Sequence changes in an antibody Fv modelled against an ArsR family regulator

The target was an ArsR family transcriptional regulator from the TACK group.

Target sequence: MGFLAQWMPVPLEEIIVDLLRRRGGVVKDRELLTMLKAMLGDVSQRELIKALLKLELHDVVRVSNIKKNLRSVTLVKQEGG

Starting Fv, numbered sequentially along each chain: VH: QVQLQESGPGLVEPSGTLSLTCAVSGGSSISGNWWTWVRQTPGTGLEWIGEIQRSGFTFYNPSLKSRVTISVDKSKNQFSLKLSSVIAADTAAYYCARWLLLPMALDYWGQGTLVTVSS VL: DIQMTQSPSSLSASVGDRVSITCRASQNINNYLNWYQQKPGKAPKLLINAANNRQSGVPSRVSGSGSGTDFTLTISSLQSEDFATYYCQQSLRLPLTFGQGTKVEIK

A model of the two together, with the target as the first chain:
Amino acid sequence: MGFLAQWMPVPLEEIIVDLLRRRGGVVKDRELLTMLKAMLGDVSQRELIKALLKLELHDVVRVSNIKKNLRSVTLVKQEGG
Amino acid sequence: QVQLQESGPGLVEPSGTLSLTCAVSGGSSISGNWWTWVRQTPGTGLEWIGEIQRSGFTFYNPSLKSRVTISVDKSKNQFSLKLSSVIAADTAAYYCARWLLLPMALDYWGQGTLVTVSS
Amino acid sequence: DIQMTQSPSSLSASVGDRVSITCRASQNINNYLNWYQQKPGKAPKLLINAANNRQSGVPSRVSGSGSGTDFTLTISSLQSEDFATYYCQQSLRLPLTFGQGTKVEIK
């Protein structure tokens, strides 16, 4: 428990994955940003995009354009099979 | 460190509203926490009711979604459960608990409170 | 919803016995499986997260194993304080779901 208490803050990427799981694996980026701002405060669109790019690079999510300035973020079920 | 305590009426009339409050003390807020209600009966066992983030976002068990509301009062460091239109099957021990993303578990639980639905 | 099935529903054993409780998920949950202990009149207590990670204060005689759909909680040498009901719980998807419980009674 000491490891989790004060030494390792929860990374934004892990919070995004948790929210995706809670929403059934697919969330629009606008909704995701709204939730993150309410939960964490100063989360910018730039920070969200950076985290999503990292997650996509590691095959954790897939980001698809729906229309201009609206994207769908889909959890890839690599760990869940 | 973190302590949770349920409070509320132990008896509710059929078709009424079950209303409980969980007081949270002793802990610091960390990101990723979800504040959770779980109930337990001999017939259904442990059943996750739903959860709320300190910011107000909620998720509910689809089986109860039409009747359940969870809310948070930041100023009192409390969260609450309302279950409307109760029936005898809603008689249960009700627990509040903390969900942590790391380790993805309910790590602290309140002592529980029995709520009986009876005319 | 992911259904969790525990076996057996109850067991009786003597102090010193090795006991095992199994938990089966209706679909692959990788290692997103927790174990809780509940004594009469008390709330459940988290014992193990992520299938095999023992919580602080949990004695080494209590261990978890498995992945995918089949999981086991083992108490290698049962002690009197191990009399309780044990629940598994999947943490992969909402709604969170629990096994129906296994009551361990000491002879």
């Amino acid at each position: 428990m000491g490891f989790l208490a004060q030494w390792m803050p929860v990374p934004l990427e892990e919070i995004i994955v948790d929210l995706l799981r809670r929403r059934g694996g697919v969330v629009k980026d606008r909704e995701l940003l709204t939730m993150l701002k309410a939960m964490l405060g100063d989360v910018s669109q730039r920070e969200l995009i950076k985290a999503l790019l990292k997650l996509e690079l590691h095959d954790v999510v897939r980001v698809s354009n729906i229309k201009k300035n609206l994207r769908s973020v889909t959890l890839v079920k690599q760990e869940g099979g | 460190q973190v302590q949770l305590q349920e409070s509320g009426p132990g008896l509710v009339e059929p078709s009424g509203t079950l209303s409980l409050t969980c007081a949270v003390s002793g802990g610091s807020s960390i990101s990723g926490n979800w504040w959770t209600w779980v109930r337990q009966t001999p017939g259904t066992g442990l059943e996750w009711i739903g959860e709320i983030q300190r910011s107000g976002f909620t998720f509910y068990n689809p089986s109860l979604k039409s009747r359940v509301t969870i809310s948070v009062d930041k100023s009192k460091n409390q969260f609450s459960l309302k279950l409307s239109s109760v029936i005898a099957a809603d008689t249960a021990a009700y627990y509040c608990a903390r969900w942590l993303l790391l380790p993805m578990a309910l790590d602290y639980w309140g002592q529980g409170t029995l709520v009986t639905v009876s005319s | 919803d992911i259904q969790m099935t525990q076996s057996p529903s109850s067991l009786s054993a003597s102090v010193g016995d090795r006991v095992s409780i199994t938990c089966r998920a209706s679909q692959n949950i990788n290692n997103y499986l927790n174990w809780y202990q509940q004594k009469p009149g008390k709330a459940p207590k988290l014992l193990i997260n992520a299938a095999n990670n023992r919580q602080s204060g949990v004695p080494s005689r209590v261990s978890g194993s498995g992945s995918g759909t089949d999981f086991t909680l083992t108490i290698s040498s049962l002690q009197s304080e191990d009399f309780a009901t044990y629940y598994c719980q999947q943490s992969l998807r909402l709604p969170l779901t629990f096994g129906q419980g296994t009551k361990v009674e000491i002879k």

All structures and outcomes below reflect how a computational model saw the interface, and none was measured in a laboratory.

The heavy-chain F59L mutant was predicted to bind worse than the starting design, which remained the baseline. In CDR-H2, F59 had rested against target R22 and R23, whereas the leucine version could not be placed reliably on the target. An aromatic ring offers arginine a broad face for stacking and cation–π attraction, which a smaller aliphatic side chain probably could not replace.

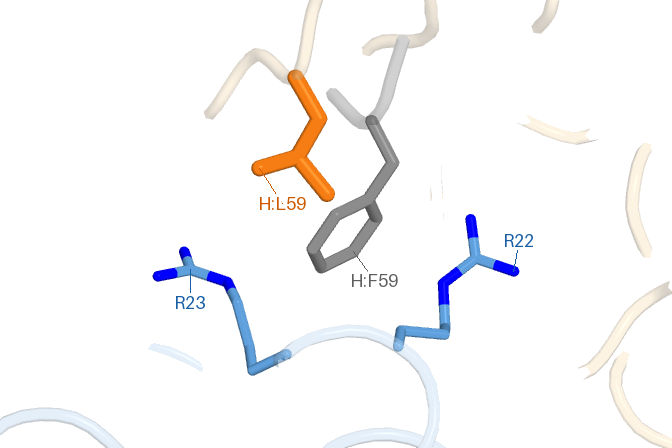
Heavy-chain F59L, with the old side chain in gray, the new one in orange and target R22 and R23 in blue. Each close-up shows one of several predicted models, with close polar atoms joined by dashes; a bond that most other predictions lack is treated as absent in the text.

Heavy-chain W34Q came out behind the baseline in the prediction and was dropped. This CDR-H1 tryptophan had formed a hydrogen bond to target D18 while lying against target R22. With glutamine, the model found no dependable binding arrangement. Glutamine can also donate a hydrogen bond, so the result suggested that the size and rigidity of the indole ring mattered as well.

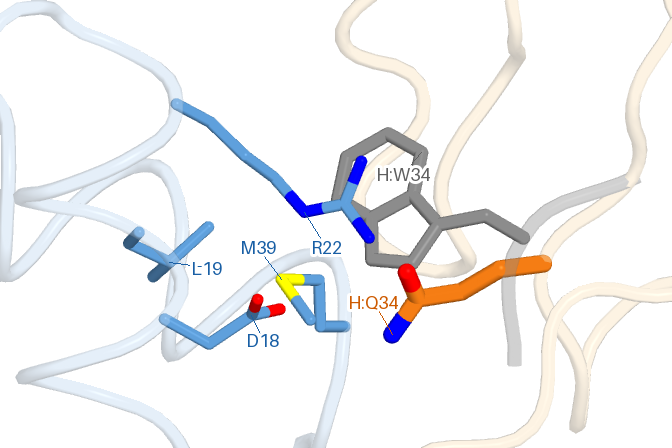
Heavy-chain W34Q, overlaid on the baseline pose, with target D18, L19, R22 and M39.

The calculation disfavored heavy-chain E51P/light-chain R93Y, and neither change was kept. E51 in CDR-H2 had made a salt bridge with target R22, while R93 in CDR-L3 had no consistent partner. The mutant's position on the target was uncertain. Proline removes the negative charge and restricts the backbone, making it a plausible cause, although the two changes were not tested separately.

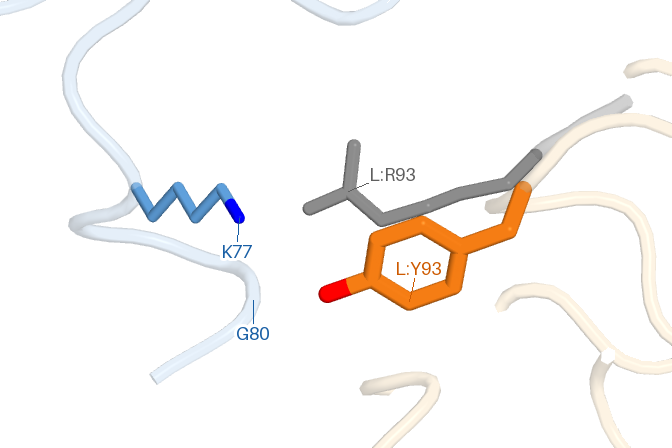
Light-chain R93Y, overlaid on the baseline pose, with target K77 and G80.

Light-chain N30Y came out about level with the baseline in the prediction and was not adopted. The CDR-L1 asparagine had touched target G80; the tyrosine met target Q78 and E79 instead, and the Fv shifted. These residues lie in the target's C-terminal tail, where trading one loop contact for another apparently offered little.

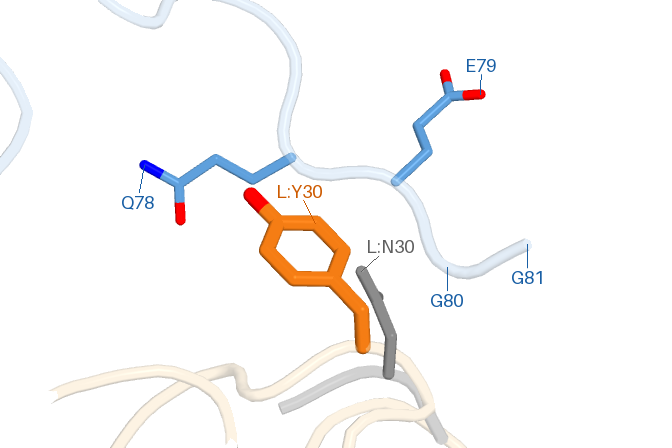
Light-chain N30Y with target Q78, E79, G80 and G81.

By the model, heavy-chain S55Y/light-chain S56M was less likely to bind, so the baseline stood. The heavy-chain serine, in CDR-H2, had sat against target A38 and M39, and the light-chain serine, in CDR-L2, had made no regular contact. No reliable complex emerged for the mutant. Tyrosine may have been too bulky so close to the target helix, though an effect of the methionine could not be excluded.

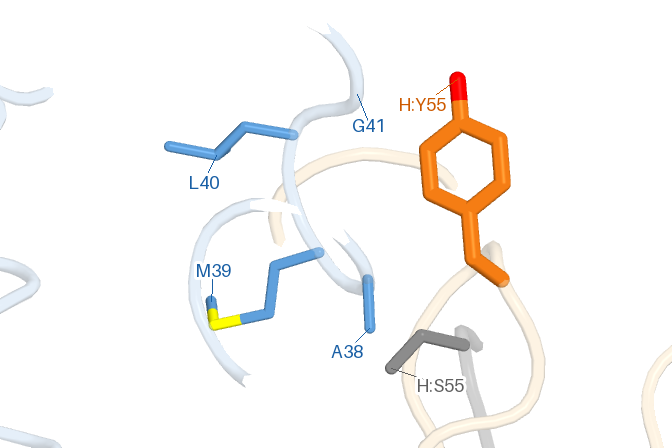
Heavy-chain S55Y with target A38, M39, L40 and G41.

Light-chain Y32I/R93P was predicted to bind worse and was set aside. Y32 in CDR-L1 had both lain against target R21 and hydrogen-bonded to it, while R93 had no lasting contact. The model could not settle on a placement for the mutant. Isoleucine lacks both the ring and the hydroxyl that suit an arginine partner, and proline may have distorted CDR-L3; either could account for the result.

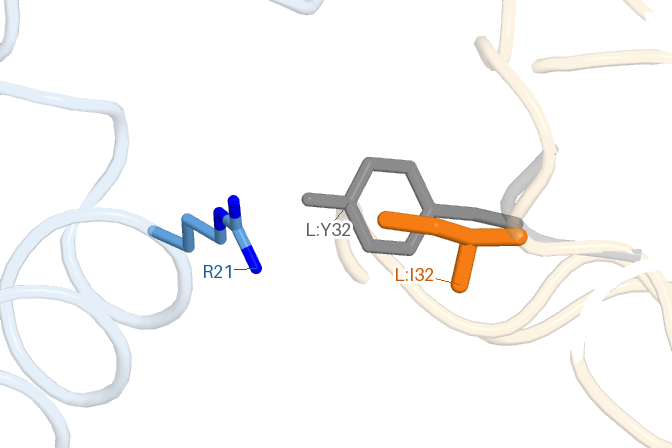
Light-chain Y32I, overlaid on the baseline pose, with target R21.

Heavy-chain L102I/light-chain L92F was disfavored by the calculation and discarded. L102 in CDR-H3 had only grazed target V10, as L92 in CDR-L3 had target R21, yet the mutant had no well-defined binding mode. Such marginal contacts did not explain the outcome.

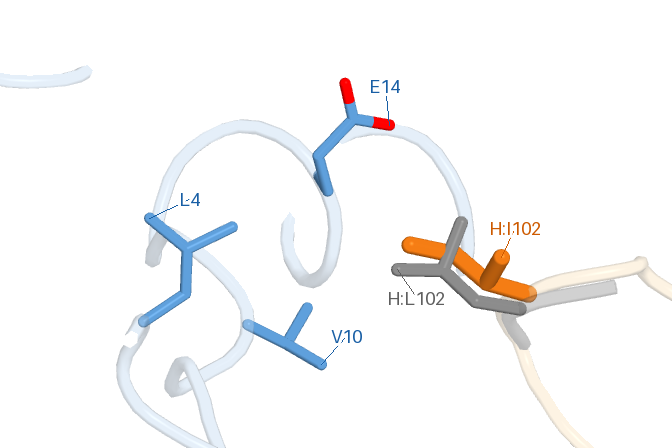
Heavy-chain L102I with target L4, V10 and E14.

Heavy-chain I30S/M104Q came out ahead in the prediction and became the baseline. In CDR-H1, I30 had no stable contact, and the serine just reached target V10. In CDR-H3, glutamine brushed target R21 as lightly as methionine had. The Fv shifted, however, and heavy-chain L102 now rested fully against target V10. The benefit may have come from this repositioning, or from replacing two little-used hydrophobic side chains with polar ones, and it could not be assigned to either change.

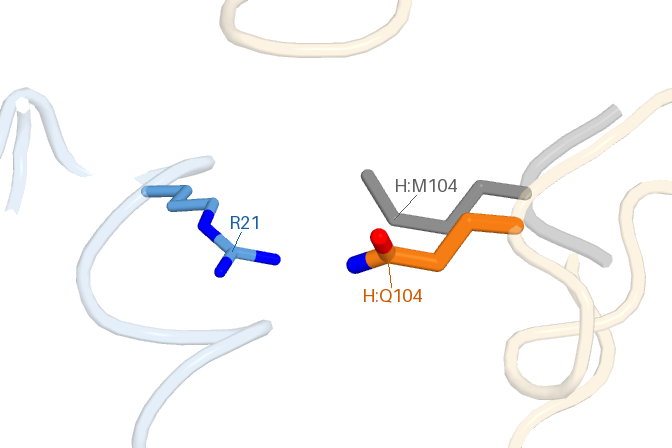
Heavy-chain M104Q with target R21.

Heavy-chain L101I was predicted to bind about as well as the new baseline, and leucine was retained. Although the Fv moved, both side chains at this CDR-H3 position contacted target V10, E14, I15 and D18. The two are equal in size and similarly hydrophobic, and this patch seemed indifferent to where the side chain branched.

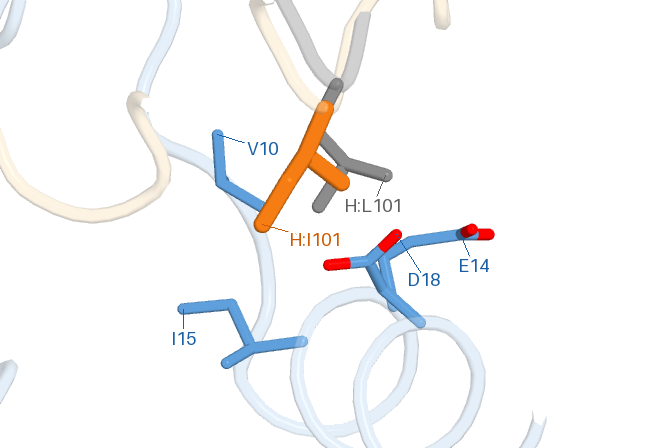
Heavy-chain L101I with target V10, E14, I15 and D18.

The calculation showed no clear preference between light-chain N28Y/S56A and the baseline, which stayed in place. N28 in CDR-L1 had hydrogen-bonded to target E79. In a shifted complex, the tyrosine lost that bond and lay along target Q78, E79, G80 and G81. Light-chain position 56 did not engage the target with either residue. As with light-chain N30Y, an aromatic ring against the probably flexible tail brought no evident advantage.

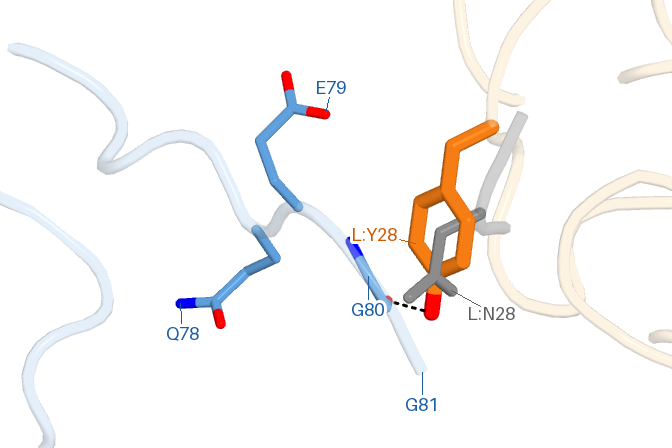
Light-chain N28Y with target Q78, E79, G80 and G81.

Heavy-chain S31V/light-chain R93F was more likely to bind, by the model, and both changes entered the baseline. S31 in CDR-H1 had only skimmed target V10, I15, M39 and L40, whereas valine settled against I15 and L40. The phenylalanine met target R21 and G24, where the light-chain arginine had found no steady partner. The Fv shifted, giving up the contacts of heavy-chain S55 with target A38 and heavy-chain L102 with target V10. Valine plausibly suited the hydrophobic patch, and a ring probably made a better neighbor for target R21 than another positive charge, but their contributions were not separated.

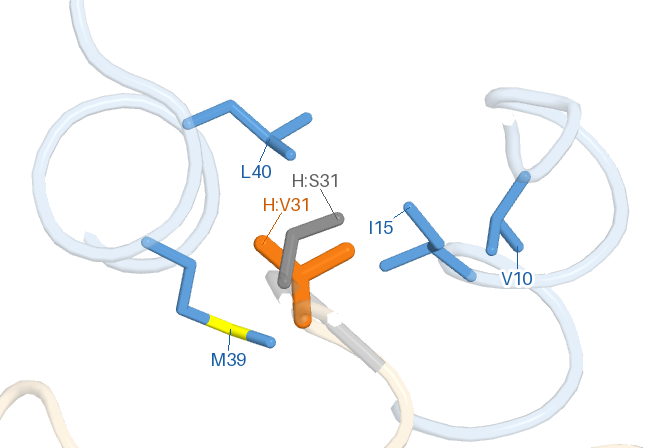
Heavy-chain S31V with target V10, I15, M39 and L40.

Heavy-chain Q53G/light-chain F93W fell behind this baseline in the prediction and was not carried forward. Glycine removed the contact between Q53 in CDR-H2 and target M39, although heavy-chain S55 now reached that methionine. Tryptophan kept the contacts with target R21 and G24 and added G25, L75 and K77. The wider footprint may have been outweighed by the lost glutamine and a looser CDR-H2, or the larger ring may itself have fitted less well.

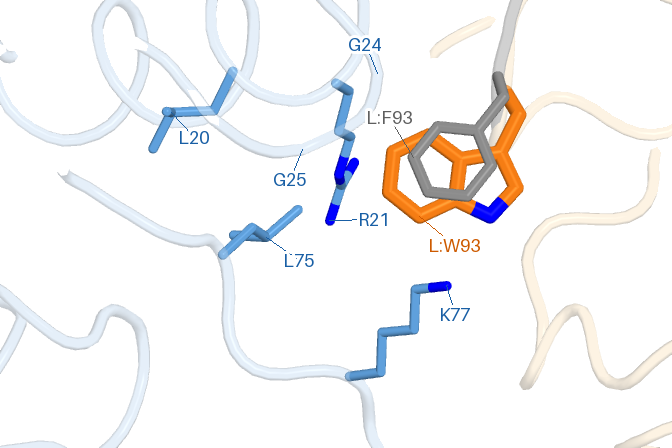
Light-chain F93W with target L20, R21, G24, G25, L75 and K77.

The heavy-chain F59E/light-chain Y32E mutant was predicted to bind worse, leaving the baseline unchanged. F59 had lain against target R22 and R23; its replacement kept only R23, with which it formed a salt bridge. The light-chain glutamate likewise exchanged the tyrosine's contact with target R21 for a salt bridge. Exposed charge pairs compete with water, and together these apparently did not make up for the loss of two aromatic faces against the arginines.

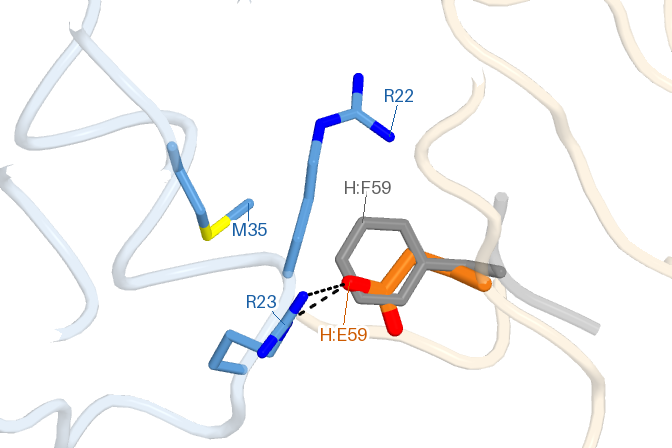
Heavy-chain F59E with target R22, R23 and M35.

Heavy-chain V31Q/E51Q was strongly disfavored by the calculation and was rejected. V31 had contacted target I15 and L40, and E51 had paired with target R22, but the mutant yielded no trustworthy complex. One change brought a longer, polar side chain to a hydrophobic patch, and the other removed a charge while preserving shape. Both mutants that altered heavy-chain E51 fared poorly, consistent with an important salt bridge, though each carried a second change.

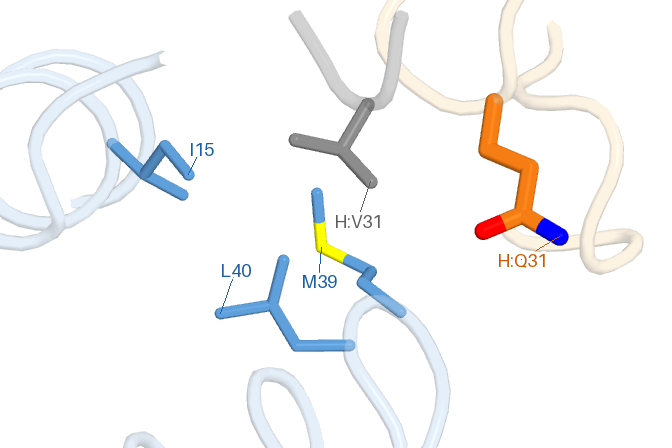
Heavy-chain V31Q, overlaid on the baseline pose, with target I15, M39 and L40.

By the model, heavy-chain L101K/light-chain F93Y was far less likely to bind, and the baseline was kept. L101 had lain against target E14 and D18, and F93 against target R21 and G24. The mutant could not be positioned with any certainty. Lysine might seem a match for two acidic residues, but the earlier tolerance of isoleucine suggested that the site suited a compact nonpolar group. The added tyrosine hydroxyl may also have contributed.

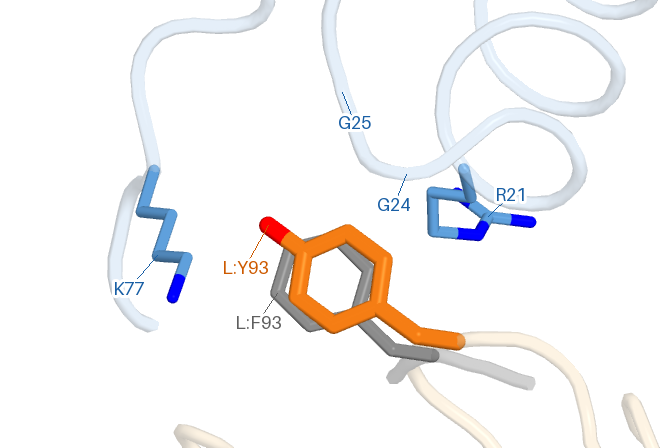
Light-chain F93Y with target R21, G24, G25 and K77.

Heavy-chain F57I was favored by the calculation and became the baseline. The CDR-H2 phenylalanine had touched target M35, A38 and M39, and isoleucine kept the two methionines. New contacts appeared elsewhere: heavy-chain S29 with target F3, heavy-chain V31 with target M39, and heavy-chain W34 with target L19. The smaller side chain may have let CDR-H1 sit closer to the target while still giving the methionines a hydrophobic partner.

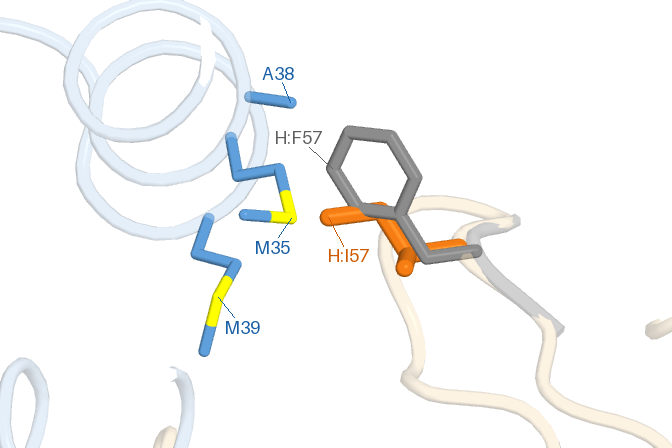
Heavy-chain F57I with target M35, A38 and M39.

The best design overall combined heavy-chain I30S/S31V/F57I/M104Q with light-chain R93F. It was predicted to bind far better than the starting Fv, and its interface was modelled with confidence.

Final Fv: VH: QVQLQESGPGLVEPSGTLSLTCAVSGGSSSVGNWWTWVRQTPGTGLEWIGEIQRSGITFYNPSLKSRVTISVDKSKNQFSLKLSSVIAADTAAYYCARWLLLPQALDYWGQGTLVTVSS VL: DIQMTQSPSSLSASVGDRVSITCRASQNINNYLNWYQQKPGKAPKLLINAANNRQSGVPSRVSGSGSGTDFTLTISSLQSEDFATYYCQQSLFLPLTFGQGTKVEIK

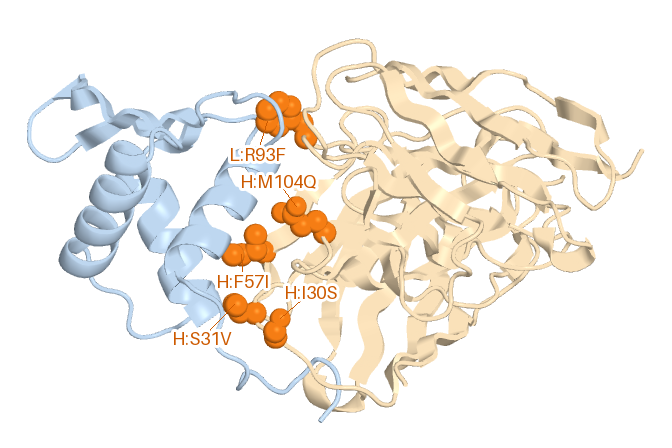
The final complex, with the target in pale blue, the Fv in pale orange and the side chains that differ from the start as orange spheres.

Taken together, the predictions favored a binder that met the target's R21, R22 and R23 mainly with aromatic and nonpolar side chains. Light-chain Y32, L92 and F93 surrounded R21. Heavy-chain W34 and F59 and light-chain L94 lay against R22, with F59 also reaching R23 and W34 hydrogen-bonding to target D18. An acidic residue, heavy-chain E51, supplied the salt bridge to R22. Single changes supported the rings at heavy-chain 34 and 59 most directly.

On the neighboring helical surface, the predictions favored compact aliphatic residues: heavy-chain V31 against target V10, I15, M39 and L40, heavy-chain I57 against target M35 and M39, and leucine or isoleucine at heavy-chain 101 against target E14 and D18. Heavy-chain Q53 and the small S55 bordered this patch at target M39 and A38. In the final model, target F3 also lay among heavy-chain V24, S29, W35 and V72, with its backbone hydrogen-bonded to heavy-chain S29 and R54, although no mutant probed those positions.

The calculation disfavored mutants that replaced the arginine-facing rings, even with glutamates that formed salt bridges. It also disfavored those that removed the charge at heavy-chain 51, put long polar or charged side chains at heavy-chain 31 or 101, added bulk at heavy-chain 55, or introduced proline or glycine into the binding loops, though that evidence came from paired changes. Extra aromatic contact with the target's C-terminal tail brought no predicted gain.